The target is a DUF4783 domain-containing protein from Pseudomonas, and the binder is a nanobody (VHH).

Target: MNKILLVIGMLFSLCATGSEQYDGIPDKFMGLVEKGDHISAVDLIFGGAKGPEKIDAETKFVKEQLLGVLGNFGKYYFHEKISEEKVGSRYARLTYIIGYKEKPLFISFVLYKNEKTWRVRSYTTNSNYKALVKSNNETL

Starting nanobody: QVQLQESGGGLVQAGGSLRLSCAASGNISGINSYGWYRQAPGKEREFVAGIIGSRTAYADSVKGRFTISRDNAKNTVYLQMNSLKPEDTAVYYCAAFDNVLALTYWGQGTQVTVSS

Backbone model:
């Protein structure tokens, strides 16, 4: 009885700590999108822990593009993690659906943990799930 | 739904100039920005220049030598490349960013070769 409850508790505890995985980056991003704080949401992707000393031109350009996407899709309704692909303990691809009034947004994060902190290495968006999966499988 | 066709590549001597064009066709109503990227043999694809509205961005390696521009009437984006160096030798790719569909379209690329 107690040994079975301990195993179930451990499995349930692993599920319960999912929101703290990846230094909370995906959950923090979704919370900011829910609040409509798109600037902070995008800044989290590009400077979550200890951002680079210098923001290069590509980073500025990509931030403006993602801000445009989030602003154009409108009011948040819901989100759901729809897949998680782990490569060992320090690398993962997480894919979410974000529900808006007229259409969904699919977003994937590639996350990497170096010494102590997780960082977003890249992201991909699409309003079409099939096209997102194709893009995730391609080297860019 | 969107096709991007690059043109204007070729062989040029160092110090020379080239003008790349990227013509966009198809369902382009959601495209809000364009970028130029390049990939040299054995290297990763890198950002060269981008344009959103009237704002432009340039990689440090090309700033002051390259100019991105667009002609909305022709649905065409340009990369004017001046003072070319052998290090600029690469395949140049056009990218278009659709903020309605939240996706990126890529061209097939055009070769630029700068001889010393």
């Amino acid at each position: 009885m107690n040994k079975i409850l301990l195993v179930i508790g451990m499995l349930f505890s692993l599920c319960a700590t999912g929101s703290e995985q990846y230094d909370g980056i995906p959950d923090k991003f979704m919370g900011l999108v829910e609040k409509g704080d798109h600037i902070s949401a995008v800044d989290l992707i590009f400077g979550g822990a200890k951002g680079p000393e210098k923001i290069d031109a590509e980073t500025k350009f990509v931030k403006e593009q993602l801000l445009g996407v989030l602003g154009n899709f409108g009011k948040y309704y819901f989100h759901e993690k729809i897949s998680e692909e782990k490569v060992g303990s320090r690398y993962a691809r997480l894919t979410y659906i974000i529900g808006y009034k007229e259409k969904p947004l699919f977003i994937s994060f590639v996350l990497y943990k170096n010494e102590k902190t997780w960082r977003v290495r890249s992201y991909t968006t699409n309003s079409n799930y099939k096209a997102l999966v194709k893009s995730n499988n391609e080297t860019l | 739904q969107v096709q991007l066709q690059e043109s204007g590549g070729g062989l040029v001597q160092a110090g020379g100039s080239l003008r790349l064009s990227c013509a966009a066709s198809g369902n382009i109503s959601g495209i809000n920005s364009y970028g130029w990227y390049r990939q040299a043999p054995g290297k990763e694809r890198e950002f060269v220049a981008g344009i959103i509205g009237s704002r432009t961005a340039y990689a440090d390696s090309v700033k002051g030598r390259f100019t991105i521009s667009r002609d909305n009437a022709k649905n065409t984006v340009y990369l004017q490349m001046n003072s070319l160096k052998p290090e600029d030798t690469a395949v140049y790719y056009c990218a278009a960013f659709d903020n309605v569909l939240a996706l990126t379209y890529w061209g097939q690329g055009t070769q630029v070769t700068v001889s010393s």

Numbering is sequential along each chain, not by an antibody scheme. The site combines a helical surface, from target Ala57 to Phe73, with a strand-and-loop region that includes Lys103, Thr125, Asn126 and Ser127. Initially, the nanobody's CDR1, CDR2 and framework Phe47 gather around target Phe61, while CDR3 spans both regions.

All structures and binding effects here come from computation rather than experiment. Each trial makes substitutions in the best nanobody so far, called the template.

## Trial 1: Ser33 and Arg55

S33R/R55I is predicted to be severely damaging. In the template, CDR1 Ser33 rests against target Phe61 and hydrogen-bonds to Gln65, while CDR2 Arg55 forms a salt bridge with target Glu64. The variant cannot be placed reliably. Arginine may crowd position 33, and isoleucine cannot pair with a charge, but their effects are not separated.

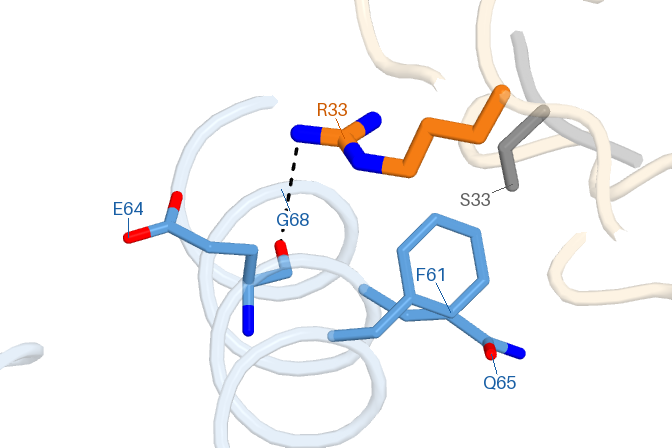
S33R near target Phe61, Glu64 and Gln65, with the old side chain gray, the new one orange and target residues blue. Here and below, any dashes link polar atoms that lie close in one sampled model; some don't hold up in repeat predictions, and the text doesn't count them.

## Trial 2: Phe97 and Ala102

The F97Y/A102G variant is predicted to bind far worse. In CDR3, Phe97 lies against target Phe61 and Gln65, while Ala102 contacts target Val69 and Phe73 and hydrogen-bonds through its backbone to Thr125 and Asn126. No dependable complex emerges. Burying a hydroxyl or loosening the loop with glycine could be responsible.

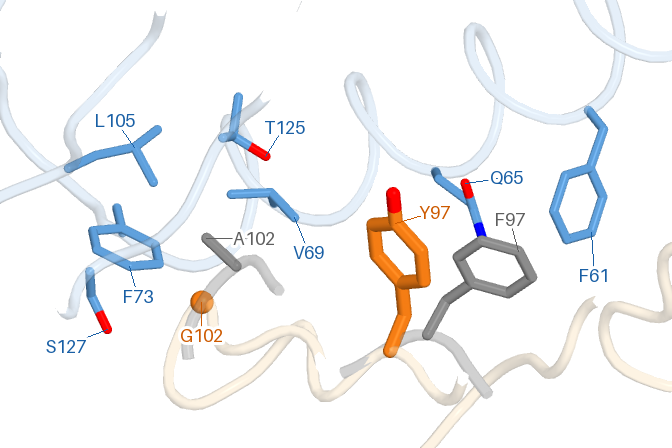
F97Y/A102G beside target Phe61, Gln65, Val69, Phe73 and Thr125.

## Trial 3: Asn99 and Val100

N99L/V100D is predicted to be beneficial and enters the template. In CDR3, Leu99 keeps asparagine's contact with target Val69 but loses those with Gly68 and Asn72. Asp100 only grazes target Lys103, to which Val100 made a backbone hydrogen bond, and binder Ala102 loses its bond to target Asn126. Leucine may suit the nonpolar Val69, but these thinner contacts do not explain the gain.

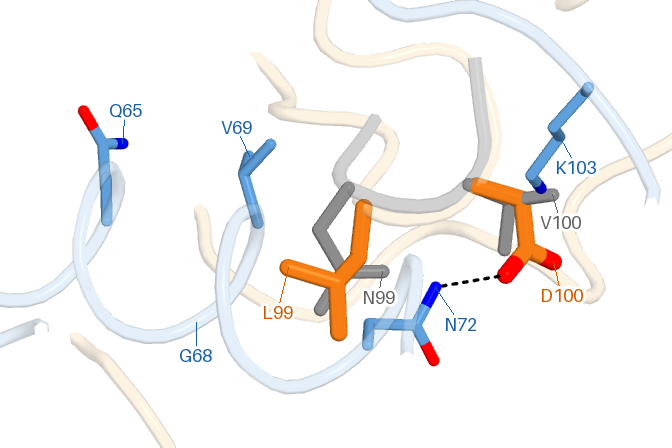
N99L/V100D with target Gly68, Val69, Asn72 and Lys103.

## Trial 4: Ser33 and Phe97

With S33Y/F97T, the modelled interaction gets much weaker. Both template residues meet target Gln65, Ser33 by a hydrogen bond and Phe97 now only lightly. The variant's placement is uncertain. Tyrosine may be too large for the serine's space, while threonine removes a ring that may support CDR3.

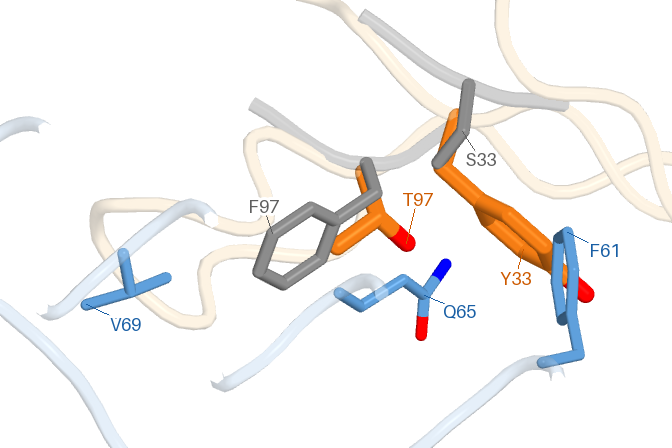
S33Y/F97T superimposed on the template's pose, near target Phe61, Gln65 and Val69.

## Trial 5: Ile52 and Tyr58

I52Q/Y58F is predicted to be strongly deleterious. In CDR2, Ile52 sits against target Glu64 and Gln65, and Tyr58 just brushes target Ala57. No trustworthy binding geometry remains. A flexible, polar glutamine may fit poorly where isoleucine lay, although the lost tyrosine hydroxyl could also matter.

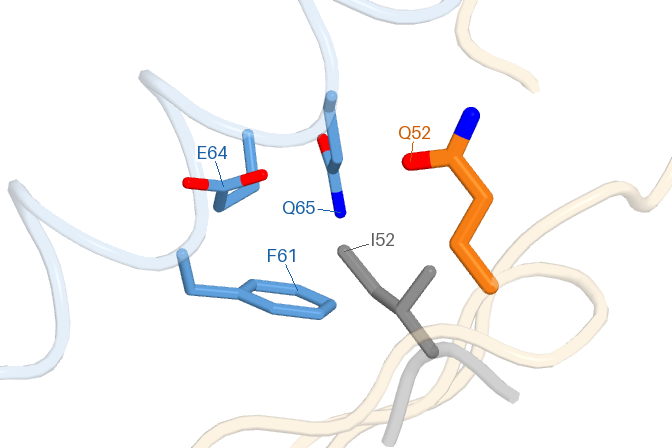
I52Q beside target Phe61, Glu64 and Gln65.

## Trial 6: Phe97 and Ala102

F97L/A102D is predicted to make binding far worse. In this template, Phe97 lightly touches target Gln65, and Ala102 skims target Thr125 and Asn126. The variant has no reliable arrangement to inspect. Plausibly, aspartate forces a charge against the target strand, or leucine fails to replace the aromatic ring.

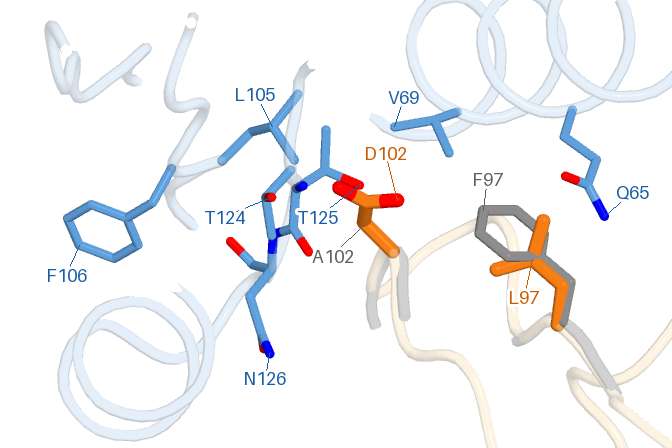
F97L/A102D overlaid on the template's pose, with target Gln65, Val69, Thr125 and Asn126.

## Trial 7: Ile52 and Ala102

I52T/A102G is predicted to be neutral, and the template stays. Thr52 keeps contact with target Glu64 but not Gln65, and Gly102 skims the strand as alanine did. Binder Arg55 loses its salt bridge, perhaps offset by new contacts from binder Thr56 and Ala57 to target Lys60. Tolerance of glycine here casts suspicion on F97Y in trial 2, though the backgrounds differ.

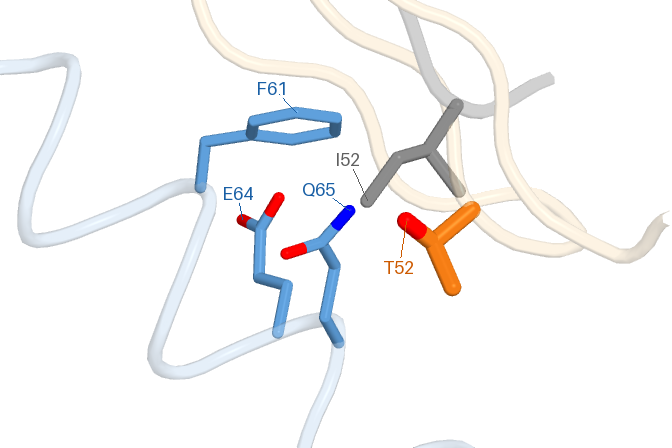
I52T near target Phe61, Glu64 and Gln65.

## Trial 8: Asp100 and Leu101

After D100N/L101I, the modelled interaction gets weaker. Both CDR3 residues previously made only glancing contacts. Asn100 now hydrogen-bonds to target Asn72 and Lys103, and Ile101 pairs its backbone with that of target Ser127. These added bonds do not explain the loss, which may reflect removal of a negative charge near Lys103.

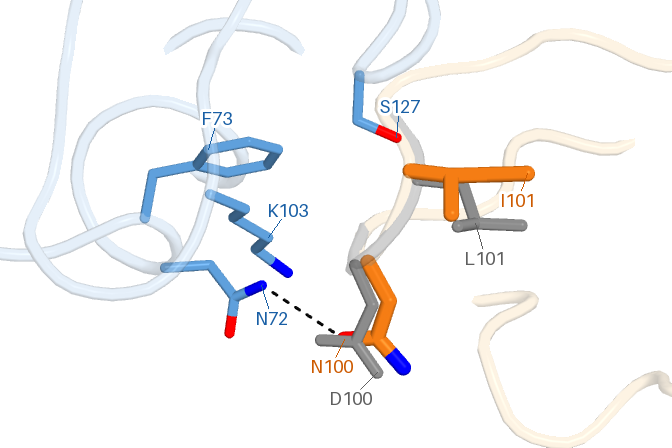
D100N/L101I with target Asn72, Phe73, Lys103 and Ser127.

## Trial 9: Tyr58 and Leu103

Y58V/L103Q is predicted to be advantageous, and both substitutions are carried forward. CDR3 Leu103 had no persistent partner, whereas Gln103 lies against target Asn126 and hydrogen-bonds to it, as suits two amide-bearing residues. Val58, like tyrosine, scarcely reaches target Ala57, but the binder's own Ala57 now settles against that residue. Either change could contribute.

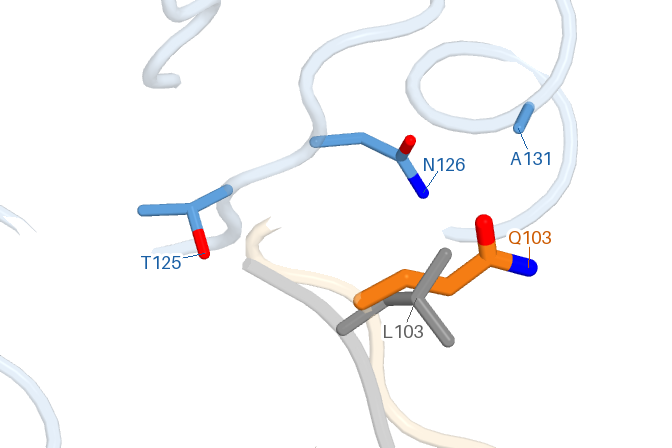
L103Q beside target Thr125, Asn126 and Ala131.

## Trial 10: Phe97 and Leu99

F97N/L99P is predicted to be damaging. Template Phe97 now packs against target Gln65 and Val69, which Asn97 hardly reaches. Leu99 covers target Gly68, Val69 and Asn72, with a backbone hydrogen bond to Asn72, whereas the more constrained Pro99 keeps only Val69. A new salt bridge from binder Asp100 to target Lys103 apparently cannot make up for this.

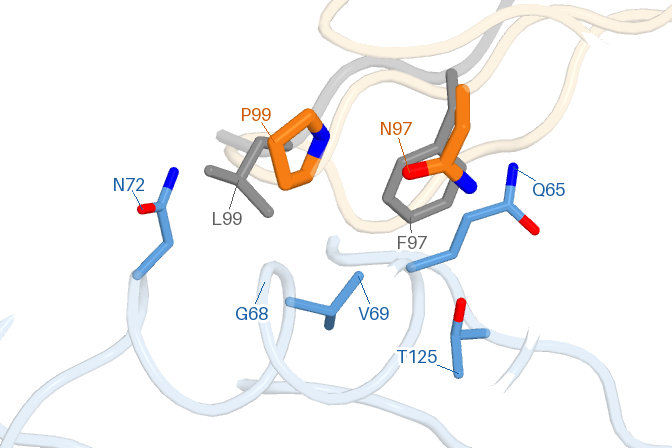
F97N/L99P near target Gln65, Gly68, Val69 and Asn72.

## Trial 11: Ile52 and Leu101

The I52V/L101F variant is predicted to bind worse. Val52 retains contact with target Phe61 and Glu64 and adds Gln65. Phe101 trades leucine's backbone bonds to target Ser127 for one to Asn126. The nanobody also shifts, moving its Phe97 from target Gln65 and Val69 onto Phe61, so a poorer overall fit may be the cause.

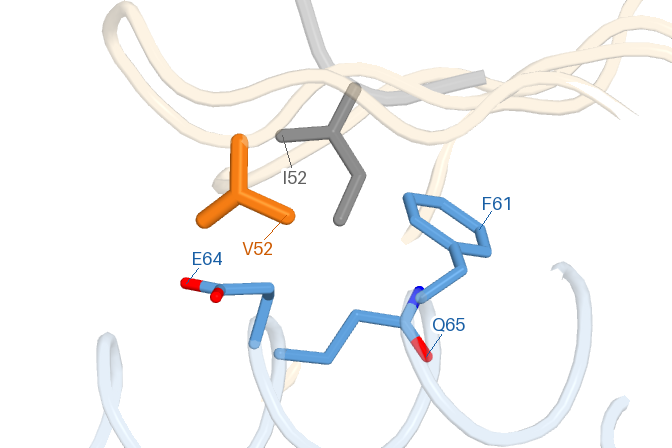
I52V with target Phe61, Glu64 and Gln65.

## Trial 12: Leu99 and Gln103

L99N/Q103R is predicted to be deleterious. Asn99 still touches target Val69 and bonds through its backbone to Asn72, but loses leucine's packing against Gly68 and Asn72. Arg103 remains against target Asn126 without glutamine's hydrogen bond. Either loss could account for the decline.

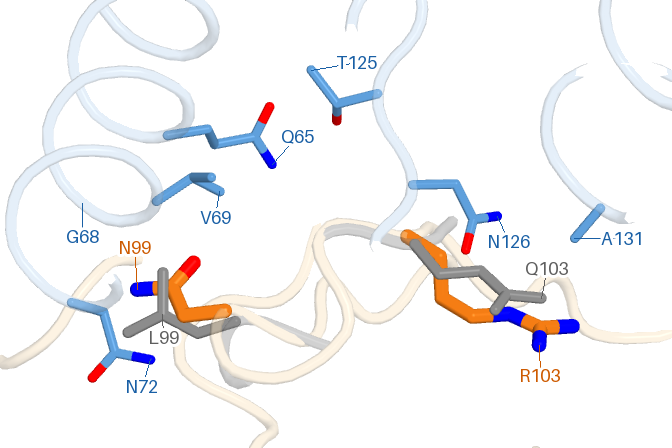
L99N/Q103R beside target Gly68, Val69, Asn72 and Asn126.

## Trial 13: Ala57 and Thr104

With A57M/T104N, the modelled interaction gets stronger, and this variant becomes the template. In CDR2, alanine touched target Ala57, whereas the longer Met57 reaches target Lys60 and Phe61, whose aliphatic stem and ring offer nonpolar surface. CDR3 Asn104 brushes target Gln65, where threonine made no lasting contact.

Elsewhere, binder Asp100 gains a salt bridge to target Lys103 and a backbone bond to Ser127. Binder Leu101 loses a bond to that serine, and binder Ala102 leaves target Phe73. Methionine packing is a plausible source of the gain, but it is not tested alone.

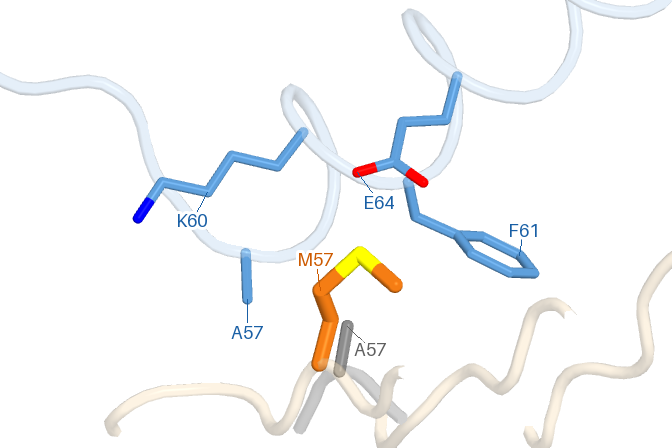
A57M near target Ala57, Lys60, Phe61 and Glu64.

## Trial 14: Ile28 and Leu101

I28T/L101F is predicted to be tolerated, with no clear change, so the template is retained. CDR1 position 28 has no stable target contact with either residue. Phe101 loses leucine's packing against target Asn126 but keeps the backbone pairing with Ser127, and binder Ala102 regains target Phe73. Unlike in trial 11, that pairing survives, suggesting that it matters more than the side chain.

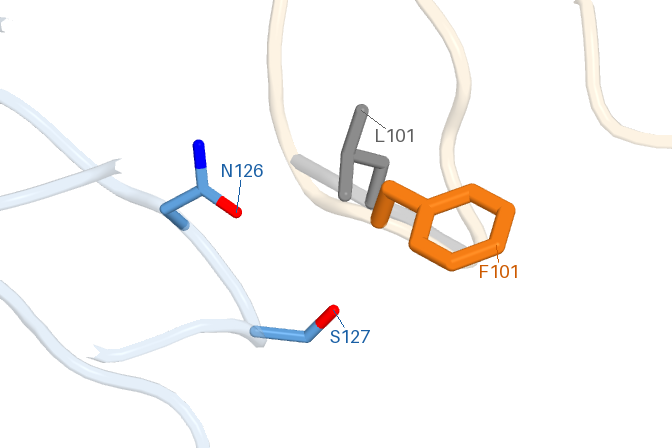
L101F beside target Asn126 and Ser127.

## Trial 15: Gly35 and Phe97

G35E/F97Y is predicted to be highly damaging. CDR1 Gly35 scarcely meets target Phe61, whereas Glu35 presses against it and hydrogen-bonds to target Gln65. Tyr97 keeps the ring's contacts with target Gln65 and Val69 and adds a hydrogen bond to Thr125. The contacts alone do not explain the drop, but burying a carboxylate and a hydroxyl may cost more than the bonds repay.

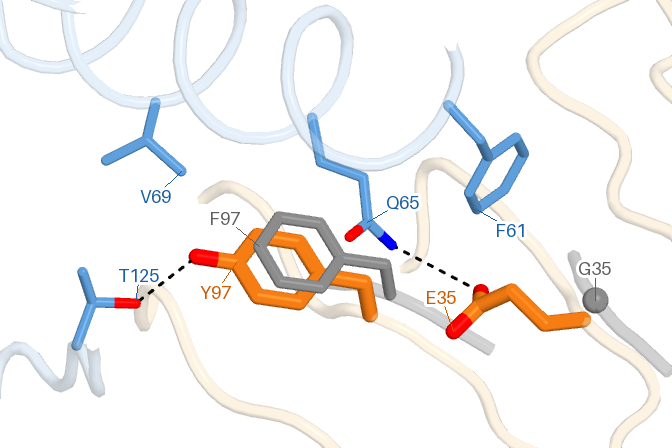
G35E/F97Y with target Phe61, Gln65, Val69 and Thr125.

## What the predictions favor

The best design carries N99L/V100D, Y58V/L103Q and A57M/T104N. Its interface is modelled with confidence, and it is predicted to bind far better than the starting nanobody.

Final nanobody: QVQLQESGGGLVQAGGSLRLSCAASGNISGINSYGWYRQAPGKEREFVAGIIGSRTMVADSVKGRFTISRDNAKNTVYLQMNSLKPEDTAVYYCAAFDLDLAQNYWGQGTQVTVSS

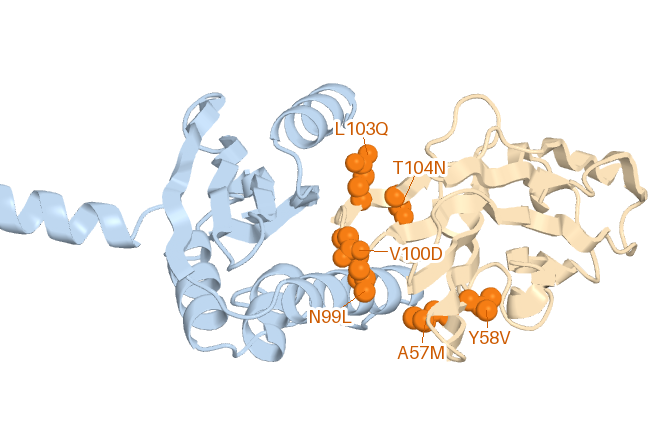
The final complex, with the target pale blue, the binder pale orange and side chains that differ from the start as orange spheres.

Because substitutions come in pairs, preferences at single positions remain inferences. Against the target helix, the predictions favor nonpolar binder side chains: Phe47, Ile52 and Met57 around target Phe61, and Phe97 and Leu99 over target Val69. A small, polar Ser33 bonds to target Gln65, and a positive Arg55 pairs with target Glu64.

At the strand and loops, they favor an acidic Asp100 near target Lys103, an amide-bearing Gln103 against target Asn126, a small residue at binder position 102, and backbone pairing between binder position 101 and target Ser127.

They disfavor bulk at binder position 33, negative charge at 35 or 102, glutamine at 52 and, most consistently, replacement of Phe97, since every variant lacking it fares worse. Extra hydrogen bonds alone are no guarantee of stronger predicted binding.